A glutamine on one helix of the Roadblock/LAMTOR2 domain-containing protein from Candidatus Bathyarchaeota archaeon meets both chains of the starting antibody Fv. All outcomes here are predictions drawn from computed models of the complex, and nothing is measured.

Target: MGDPVEEKVKRVLKTLDLAGITIHIYVERFENAYLVLISEDGVRLGTLVCSIRLREGLTRSTTLLGWKSEIQARMLAEKISHETGLITLLSVNLDEERLQKNLQGIVETLIRCLEEVKG

Starting design: VH: QVQLVQSGAEVKKPGSSVKVSCKASGGSFKRYAISWVRQAPGQGLEYLGEVFLALNLPNYNKKFKGRVTITADKSTSTAYMELSSLRSEDTAVYYCARIPRGYDEDPGDGDYWGQGTMVTVSS VL: DVVMTQSPLSLPVTLGQPASISCRSSQSLRYSPGISLLNWFQQRPGQSPRRLIYKASNRDSGVPDRFSGSGSGTDFTLKISRVEAEDVGVYYCMQTYQSPFTFGQGTKLEIK

Computed backbone of the complex, before any changes:
């Protein structure tokens, strides 16, 4: 008859415990976009950026809210959009120093989240 | 079987640049970075930085930031390390490696190292 | 940066005898209760490094059971229960707790 509504939106929440802080990484996949939240102290919005791949080799981003960790937030969002071709909404509620010191763990966990929601 | 195969030895003059390649084959590299580690003759190991192949996202040891560029080409499963403004102190064997970090390591994850690339910087 | 300090730096050992290598970090490597992000590598003469131990005490696949790691926080030990000829090489500890990742100075194990 009609096709069932496929699961078009998948989501995952993971935690990363480092040096006495807990970092939450939330990823939700829409058909055309990712929503990514990286935060300490709960699942909270901080600096919010948006990125899009306009064409191969050209990815642009803008900051929608906030200023803390803006450079790293834009970098992460642009890398995700560049590699996936999807819009990325990315929020970081984690100060710049903590983000930088824990970047490998955060990125490893983020990649795992992206793989899980892809399909 | 997972393999990392590096480009060949280089002899360079001070002030020039070198670019070393590292081709990955035989496995999935999605989850982990390709790291670059160097070893001067008779010396220990020194971490330069890494790139996550899945995102072409580098992370640098700040000691080398500004002189090192680490990139990835996902379509060829190849990582690159370029070191500029070479000095004699940069003479070393340069290794690429996949080293699981232990945060959320799966059973059977192991390390893999390239064969090393000797870079000699001399007048 | 996290400073990793190994001792001894040179370790002559008689075949069949035990060997012990110490590694100390300048700050805690404790990721969570019971887990410290400390690795041990072996580099045989003329070869690339190879990981032996991860998370302080877990042997990698294919590593002989004569190798064992212990410790947590800041103090770690690699032990070889009975040294064999193939164990000659340099041993490094390495932390993956925070960027930049850092190695100890290395311990050269030789058969006397």
């Amino acid at each position: 008859m009609g096709d069932p509504v496929e699961e078009k939106v998948k989501r995952v929440l993971k935690t990363l415990d480092l040096a006495g802080i807990t970092i939450h990484i939330y990823v939700e996949r829409f058909e055309n976009a990712y929503l990514v939240l990286i935060s300490e102290d709960g699942v909270r919005l901080g600096t919010l950026v948006c990125s899009i791949r306009l064409r191969e080799g050209l990815t642009r981003s803008t900051t929608l809210l906030g200023w803390k960790s803006e450079i790293q937030a834009r970098m992460l969002a642009e890398k995700i959009s560049h590699e996936t071709g999807l819009i990325t909404l990315l929020s970081v509620n984690l100060d710049e120093e903590r983000l930088q010191k824990n970047l490998q763990g955060i990125v490893e966990t983020l990649i795992r989240c992206l793989e899980e929601v892809k399909g | 079987q997972v393999q990392l195969v590096q480009s060949g030895a280089e002899v360079k003059k001070p002030g020039s640049s070198v670019k070393v390649s590292c081709k990955a084959s035989g496995g999935s590299f999605k989850r982990y970075a390709i790291s670059w580690v160097r070893q001067a003759p008779g010396q220990g190991l020194e971490y330069l930085g890494e790139v996550f192949l899945a995102l072409n996202l580098p992370n640098y040891n700040k000691k080398f930031k500004g002189r090192v560029t680490i990139t990835a080409d996902k379509s060829t499963s190849t990582a690159y390390m370029e070191l500029s403004s070479l000095r004699s102190e940069d003479t070393a064997v340069y290794y690429c490696a996949r080293i699981p970090r232990g945060y959320d390591e799966d059973p059977g994850d192991g390390d893999y190292w390239g064969q090393g690339t000797m870079v000699t910087v001399s007048s | 940066d996290v400073v990793m300090t190994q001792s001894p730096l040179s370790l002559p050992v008689t075949l069949g005898q035990p060997a012990s290598i110490s590694c100390r970090s300048s700050q805690s490597l404790r990721y969570s209760p019971g887990i410290s992000l400390l690795n041990w590598f072996q580099q045989r003469p003329g070869q690339s490094p190879r990981r032996l131990i991860y998370k302080a005490s877990n042997r990698d696949s294919g590593v002989p059971d004569r190798f064992s790691g212990s410790g947590s926080g800041t103090d770690f030990t690699l032990k070889i229960s009975r040294v064999e000829a193939e164990d000659v090489g340099v041993y490094y500890c390495m932390q993956t707790y925070q960027s930049p990742f850092t190695f100890g100075q290395g311990t050269k194990l030789e058969i006397k």

Numbering is sequential along each chain. H: and L: mark the binder's heavy and light chains; target residues have no prefix.

What do H:R101→Q and H:D104→Q do in CDR-H3, where the arginine grazes E108 and the aspartate forms a salt bridge with R112?

Prediction: The mutant ranks far better, and both mutations are carried forward. H:Q104 hydrogen-bonds to T109 and the T15 backbone, while H:Q101 brushes target Q104. A neutral amide, able to donate and accept hydrogen bonds, may suit this surface, though neither mutation is tested alone.

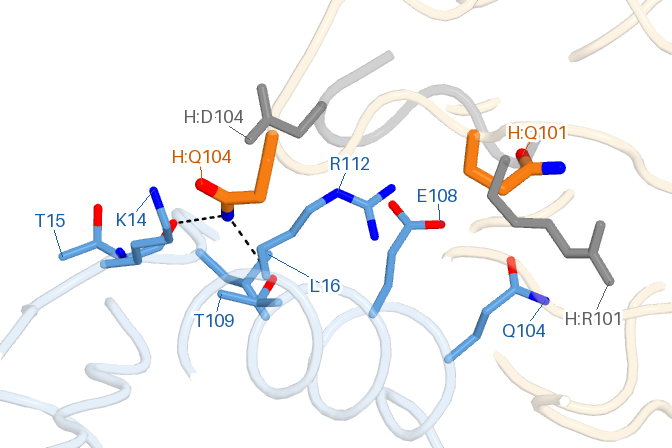
H:D104→Q and H:R101→Q near T15, E108, T109 and R112, with old side chains gray, new ones orange and target residues blue. Only one of the repeated predictions is pictured each time, with dashes for its possible hydrogen bonds; some don't hold up in repeat predictions, and the text doesn't count them.

H:N56 hydrogen-bonds to K79 through its backbone, and L:S32 grazes D17. How do H:N56→D and L:S32→N compare with the best design so far?

Prediction: Predicted binding is weaker. H:D56 adds a salt bridge to K79, and L:N32 makes no lasting contact. These contacts do not explain the decline.

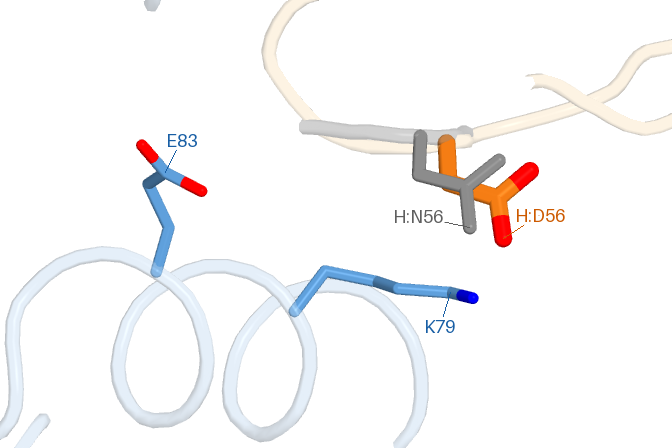
H:N56→D beside K79 and E83.

In CDR-L3, L:Y97 brushes A19 and K101, and L:S99 shares a backbone hydrogen bond with K101. What follows from L:Y97→L and L:S99→Y?

Prediction: The predicted effect is strongly negative. Both new residues only skim the target, and the backbone bond disappears, perhaps because tyrosine is too bulky for the serine's place.

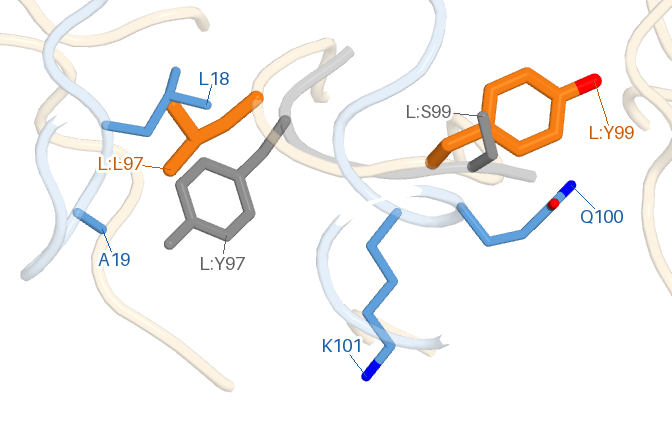
L:S99→Y and L:Y97→L near A19, Q100 and K101.

H:L57 rests against M75, L76, K79 and V107, and H:Y103 against L16, Q104 and G105. What about H:L57→V with H:Y103→M?

Prediction: This mutant is predicted to bind far worse. Valine keeps the leucine's partners, but methionine only grazes G105 and lacks the tyrosine's hydrogen bond to Q104, making the missing ring a plausible cause.

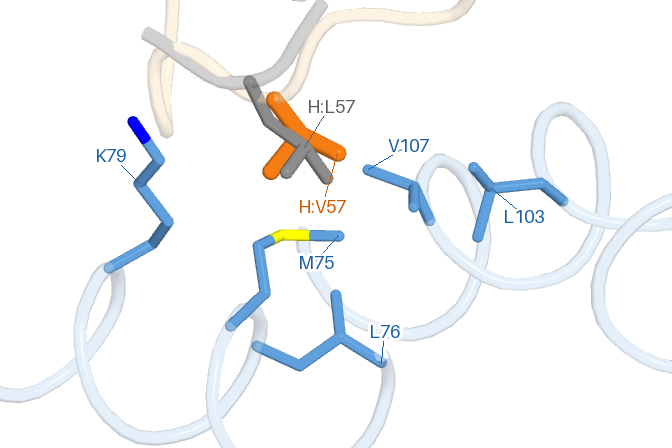
H:L57→V among M75, L76, K79 and V107.

H:Y32 skims E108 and R112, while L:Q98 and L:S99 both contact K101. How do H:Y32→K, L:Q98→E and L:S99→G fare?

Prediction: The mutant ranks worse. L:E98 gains a salt bridge to K101, but L:G99 loses the backbone bond and H:K32 has no stable partner. The losses may outweigh the new charge pair.

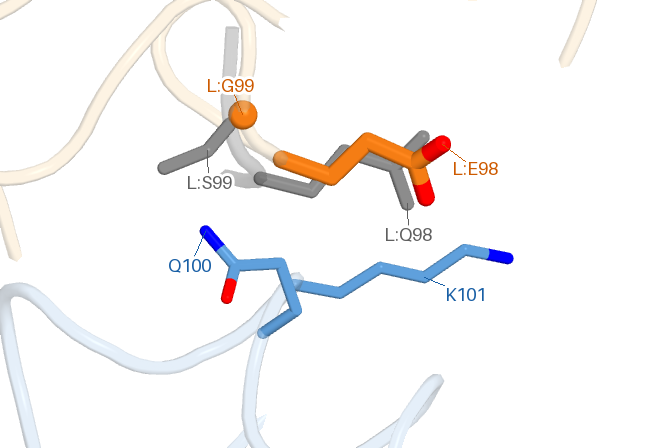
L:Q98→E and L:S99→G beside Q100 and K101.

H:K30 grazes I111, H:R31 lies against R112 and pairs with E115, and L:Y31 covers L18 and bonds to the A19 backbone. What comes of H:K30→Y, H:R31→K and L:Y31→L?

Prediction: Predicted binding is much weaker. The antibody cannot be placed reliably on the target, so no particular contact can be blamed.

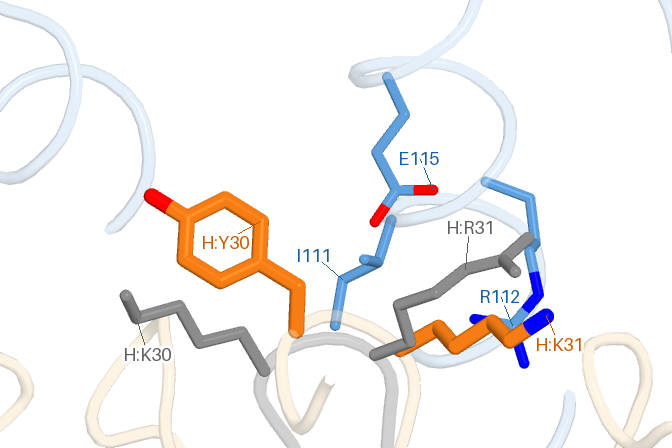
H:R31→K and H:K30→Y overlaid on the earlier design's pose, near I111, R112 and E115.

H:N59 hydrogen-bonds to Q100 and touches L103. What if H:N59→H accompanies L:Y31→F, which removes a hydroxyl from the ring beside L18?

Prediction: The predicted effect is negative. Histidine meets L103 and Q104, and phenylalanine meets L16 and L18. The original residues' hydrogen bonds to Q100 and A19 are gone, and packing may not make up for them.

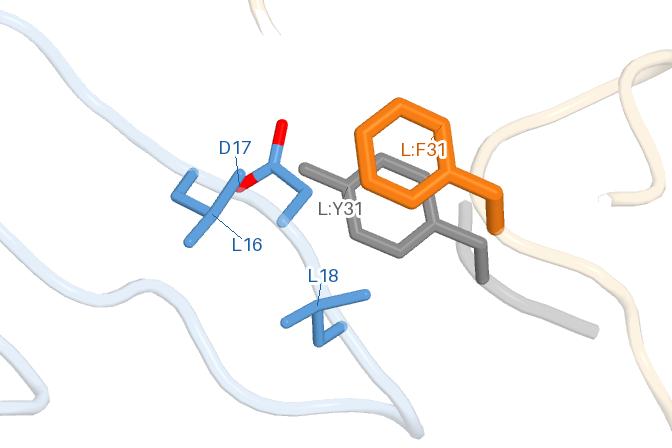
L:Y31→F near L16, D17 and L18.

How do H:Y103→P and L:S99→L fare, replacing residues that hydrogen-bond to Q104 and K101 respectively?

Prediction: The mutant ranks far worse, and its position on the target is uncertain. Proline removes the aromatic ring and restricts the backbone, which could distort CDR-H3, but the leucine may also contribute.

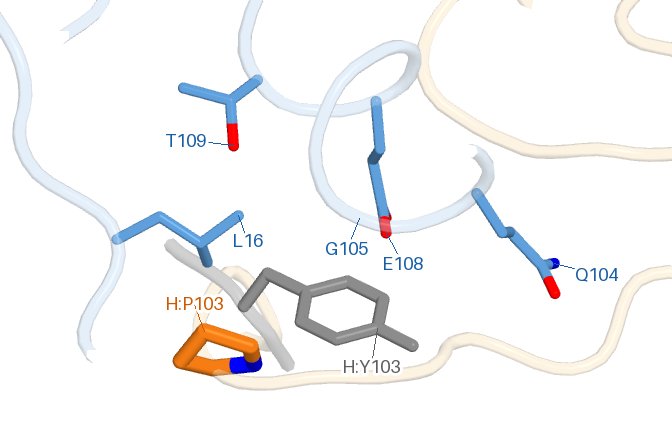
H:Y103→P near L16, Q104 and G105.

H:Y32 brushes E108 and R112, H:D106 has no stable partner, and L:Y31 contacts L18 and A19. What do H:Y32→K, H:D106→E and L:Y31→L do?

Prediction: Predicted binding is reduced. H:E106 forms a salt bridge with R112, but H:K32 brings a like charge near that arginine, and L:L31 merely grazes A19. Repulsion or lost packing could be responsible.

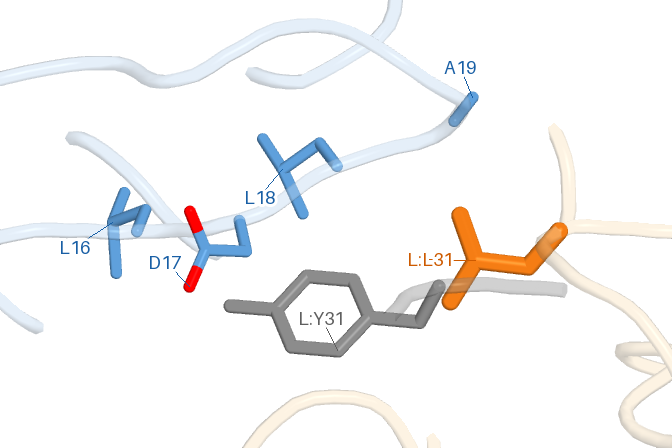
L:Y31→L beside L18 and A19.

H:Y103 lies against L16, Q104 and G105, and H:E105 pairs with R112. What results from H:Y103→V and H:E105→K?

Prediction: The mutant is predicted to bind worse. Valine scarcely reaches L16 and G105, and lysine finds no partner, although H:D106 takes over the salt bridge. Valine is probably too small to replace the ring.

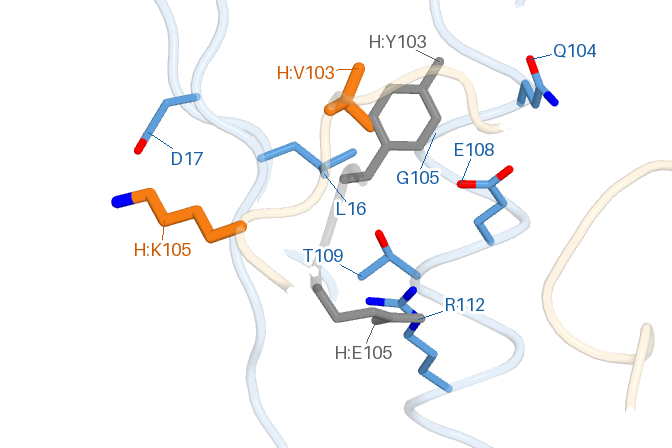
H:Y103→V and H:E105→K near L16, G105 and R112.

With H:R31 contacting R112 and E115, and L:Q98 and L:S99 contacting K101, what follows from H:R31→L, L:Q98→E and L:S99→G?

Prediction: Predicted binding is greatly reduced. The antibody shifts, leucine just brushes I111, and both light-chain positions leave K101. Losing the arginine's salt bridge to E115 may help unseat the complex.

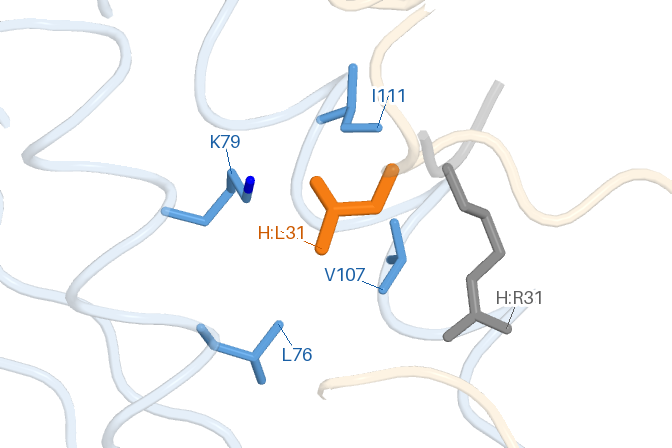
H:R31→L near L76, K79, V107 and I111, with the old binder overlaid on the new pose.

H:F52 spans Q104, V107, E108 and I111, while H:Y103 covers L16, Q104 and G105. What is the effect of H:F52→S with H:Y103→K?

Prediction: The mutant ranks far worse, and no dependable arrangement emerges. Exchanging both rings for polar side chains likely removes much of the packing along this helix.

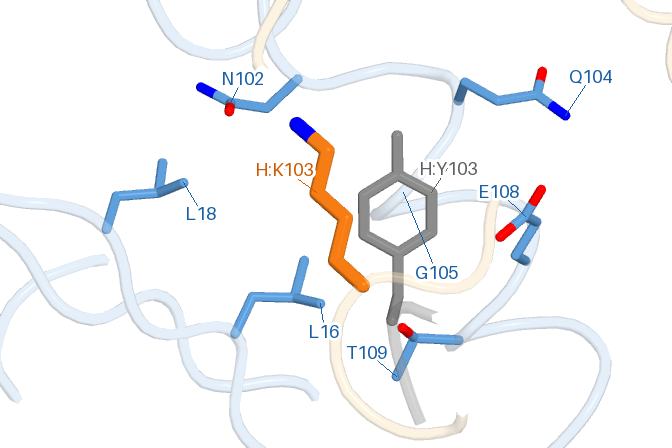
H:Y103→K near L16, L18, Q104 and G105.

H:A54 touches I111, H:Q101 grazes Q104, and L:Y31 contacts L18 and A19. How do H:A54→K, H:Q101→E and L:Y31→K fare?

Prediction: Predicted binding is far weaker. H:K54 still meets I111, H:E101 brushes E108, and L:K31 trades its partners for D17. Placing a charge beside isoleucine, bringing acids together and leaving L18 could each be costly.

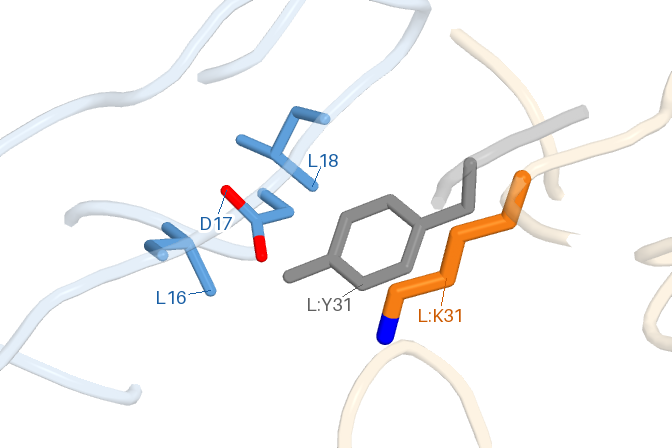
L:Y31→K beside L16, D17 and L18.

H:A33 skims Q104, H:F52 lies along the same helix, and H:L57 meets M75, L76, K79 and V107. What about H:A33→I, H:F52→W and H:L57→D?

Prediction: The predicted effect is strongly negative, and the new contacts are uncertain. The larger side chains may crowd the helix, and aspartate probably suits the mostly hydrophobic patch poorly.

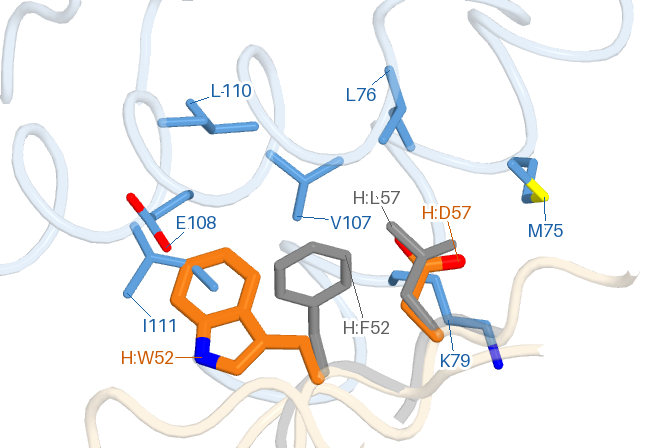
H:F52→W and H:L57→D overlaid on the earlier design's pose, near M75, L76, V107 and I111.

H:Q104 bonds to T15 and T109, L:Y31 contacts L18 and A19, and L:Y97 brushes A19 and K101. What do H:Q104→Y, L:Y31→L and L:Y97→W do?

Prediction: The mutant is predicted to bind much worse. Without a trustworthy model of its complex, crowding by the larger residues and loss of the ring at L18 remain guesses.

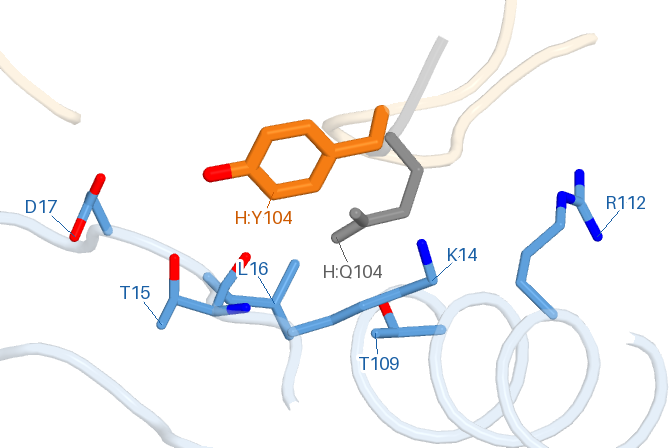
H:Q104→Y overlaid on the earlier design's pose, near T15, T109 and R112.

H:Y32 grazes E108 and R112, H:P100 has no lasting contact, and L:Q98 rests on K101. What comes of H:Y32→K, H:P100→S and L:Q98→E?

Prediction: Predicted binding is improved, and all three mutations are carried forward. H:K32 brushes E108, H:S100 brushes Q104, and L:E98 leaves K101. The H:I99 backbone gains a hydrogen bond to target Q104, while H:Q104 loses its bonds to T15 and T109. The other two mutations also occur in mutants that rank worse, so replacing proline may be what lets CDR-H3 settle, although no mutant isolates it.

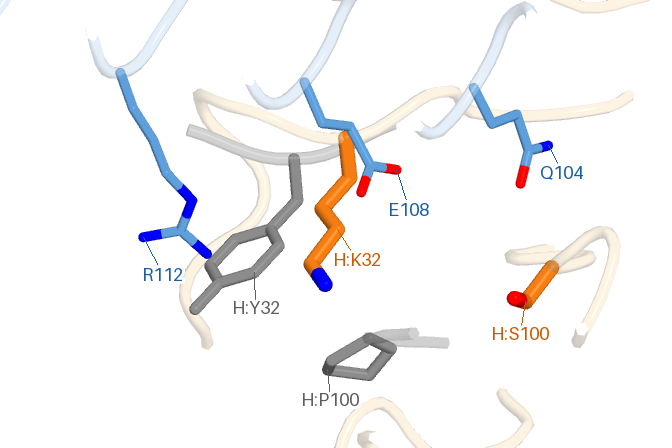
H:Y32→K and H:P100→S near Q104, E108 and R112.

In the best design so far, neither L:S32 nor L:S99 consistently touches the target. What follows from L:S32→N and L:S99→G?

Prediction: The mutant ranks far worse, even though L:G99 forms a backbone hydrogen bond with K101. The contacts offer no explanation.

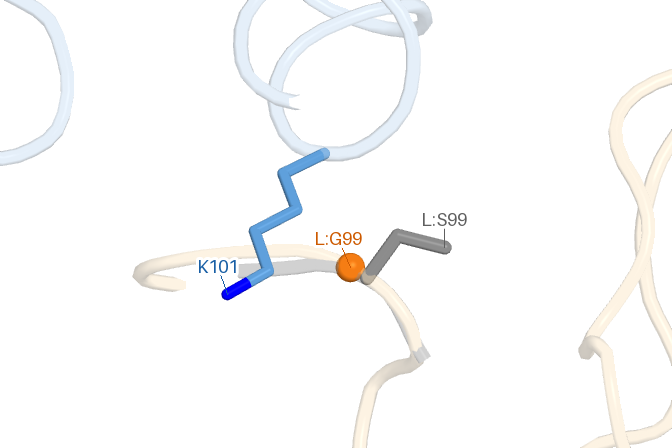
L:S99→G beside K101, with the old binder overlaid on the new pose.

The best design overall carries H:Y32→K, H:P100→S, H:R101→Q, H:D104→Q and L:Q98→E. It is predicted to bind far better than the start, with a confidently modelled interface.

Final design: VH: QVQLVQSGAEVKKPGSSVKVSCKASGGSFKRKAISWVRQAPGQGLEYLGEVFLALNLPNYNKKFKGRVTITADKSTSTAYMELSSLRSEDTAVYYCARISQGYQEDPGDGDYWGQGTMVTVSS VL: DVVMTQSPLSLPVTLGQPASISCRSSQSLRYSPGISLLNWFQQRPGQSPRRLIYKASNRDSGVPDRFSGSGSGTDFTLKISRVEAEDVGVYYCMQTYESPFTFGQGTKLEIK

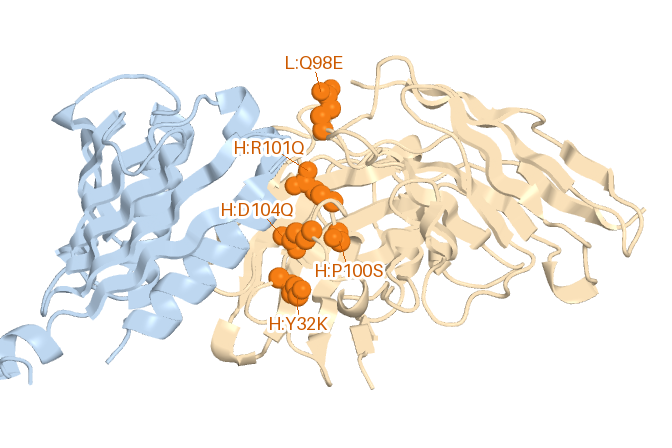
The final complex, with the target pale blue, the binder pale orange and side chains that differ from the start as orange spheres.

The predictions favor a binder that surrounds target Q104 with hydrogen-bond partners, here H:E50, H:Q101 and the H:I99 backbone. In CDR-H3 they favor neutral amides at H:101 and H:104, and possibly serine over proline at H:100. Hydrophobic CDR-H2 residues cover the helices: H:F52 on L103 and V107, H:A54 and H:L55 on I111, and H:L57 on M75 and L76. The tyrosines H:Y103 and L:Y31 meet L18, L:Y97 meets K101, and H:R31 and H:R98 pair with E115 and E108 respectively.

The predictions disfavor replacing H:F52, H:Y103, L:Y31, L:Y97, H:L57, H:R31 or L:S99, although every such change comes with other mutations, so individual blame is uncertain. They also caution against counting on an added salt bridge, since several mutants gain one and still rank worse.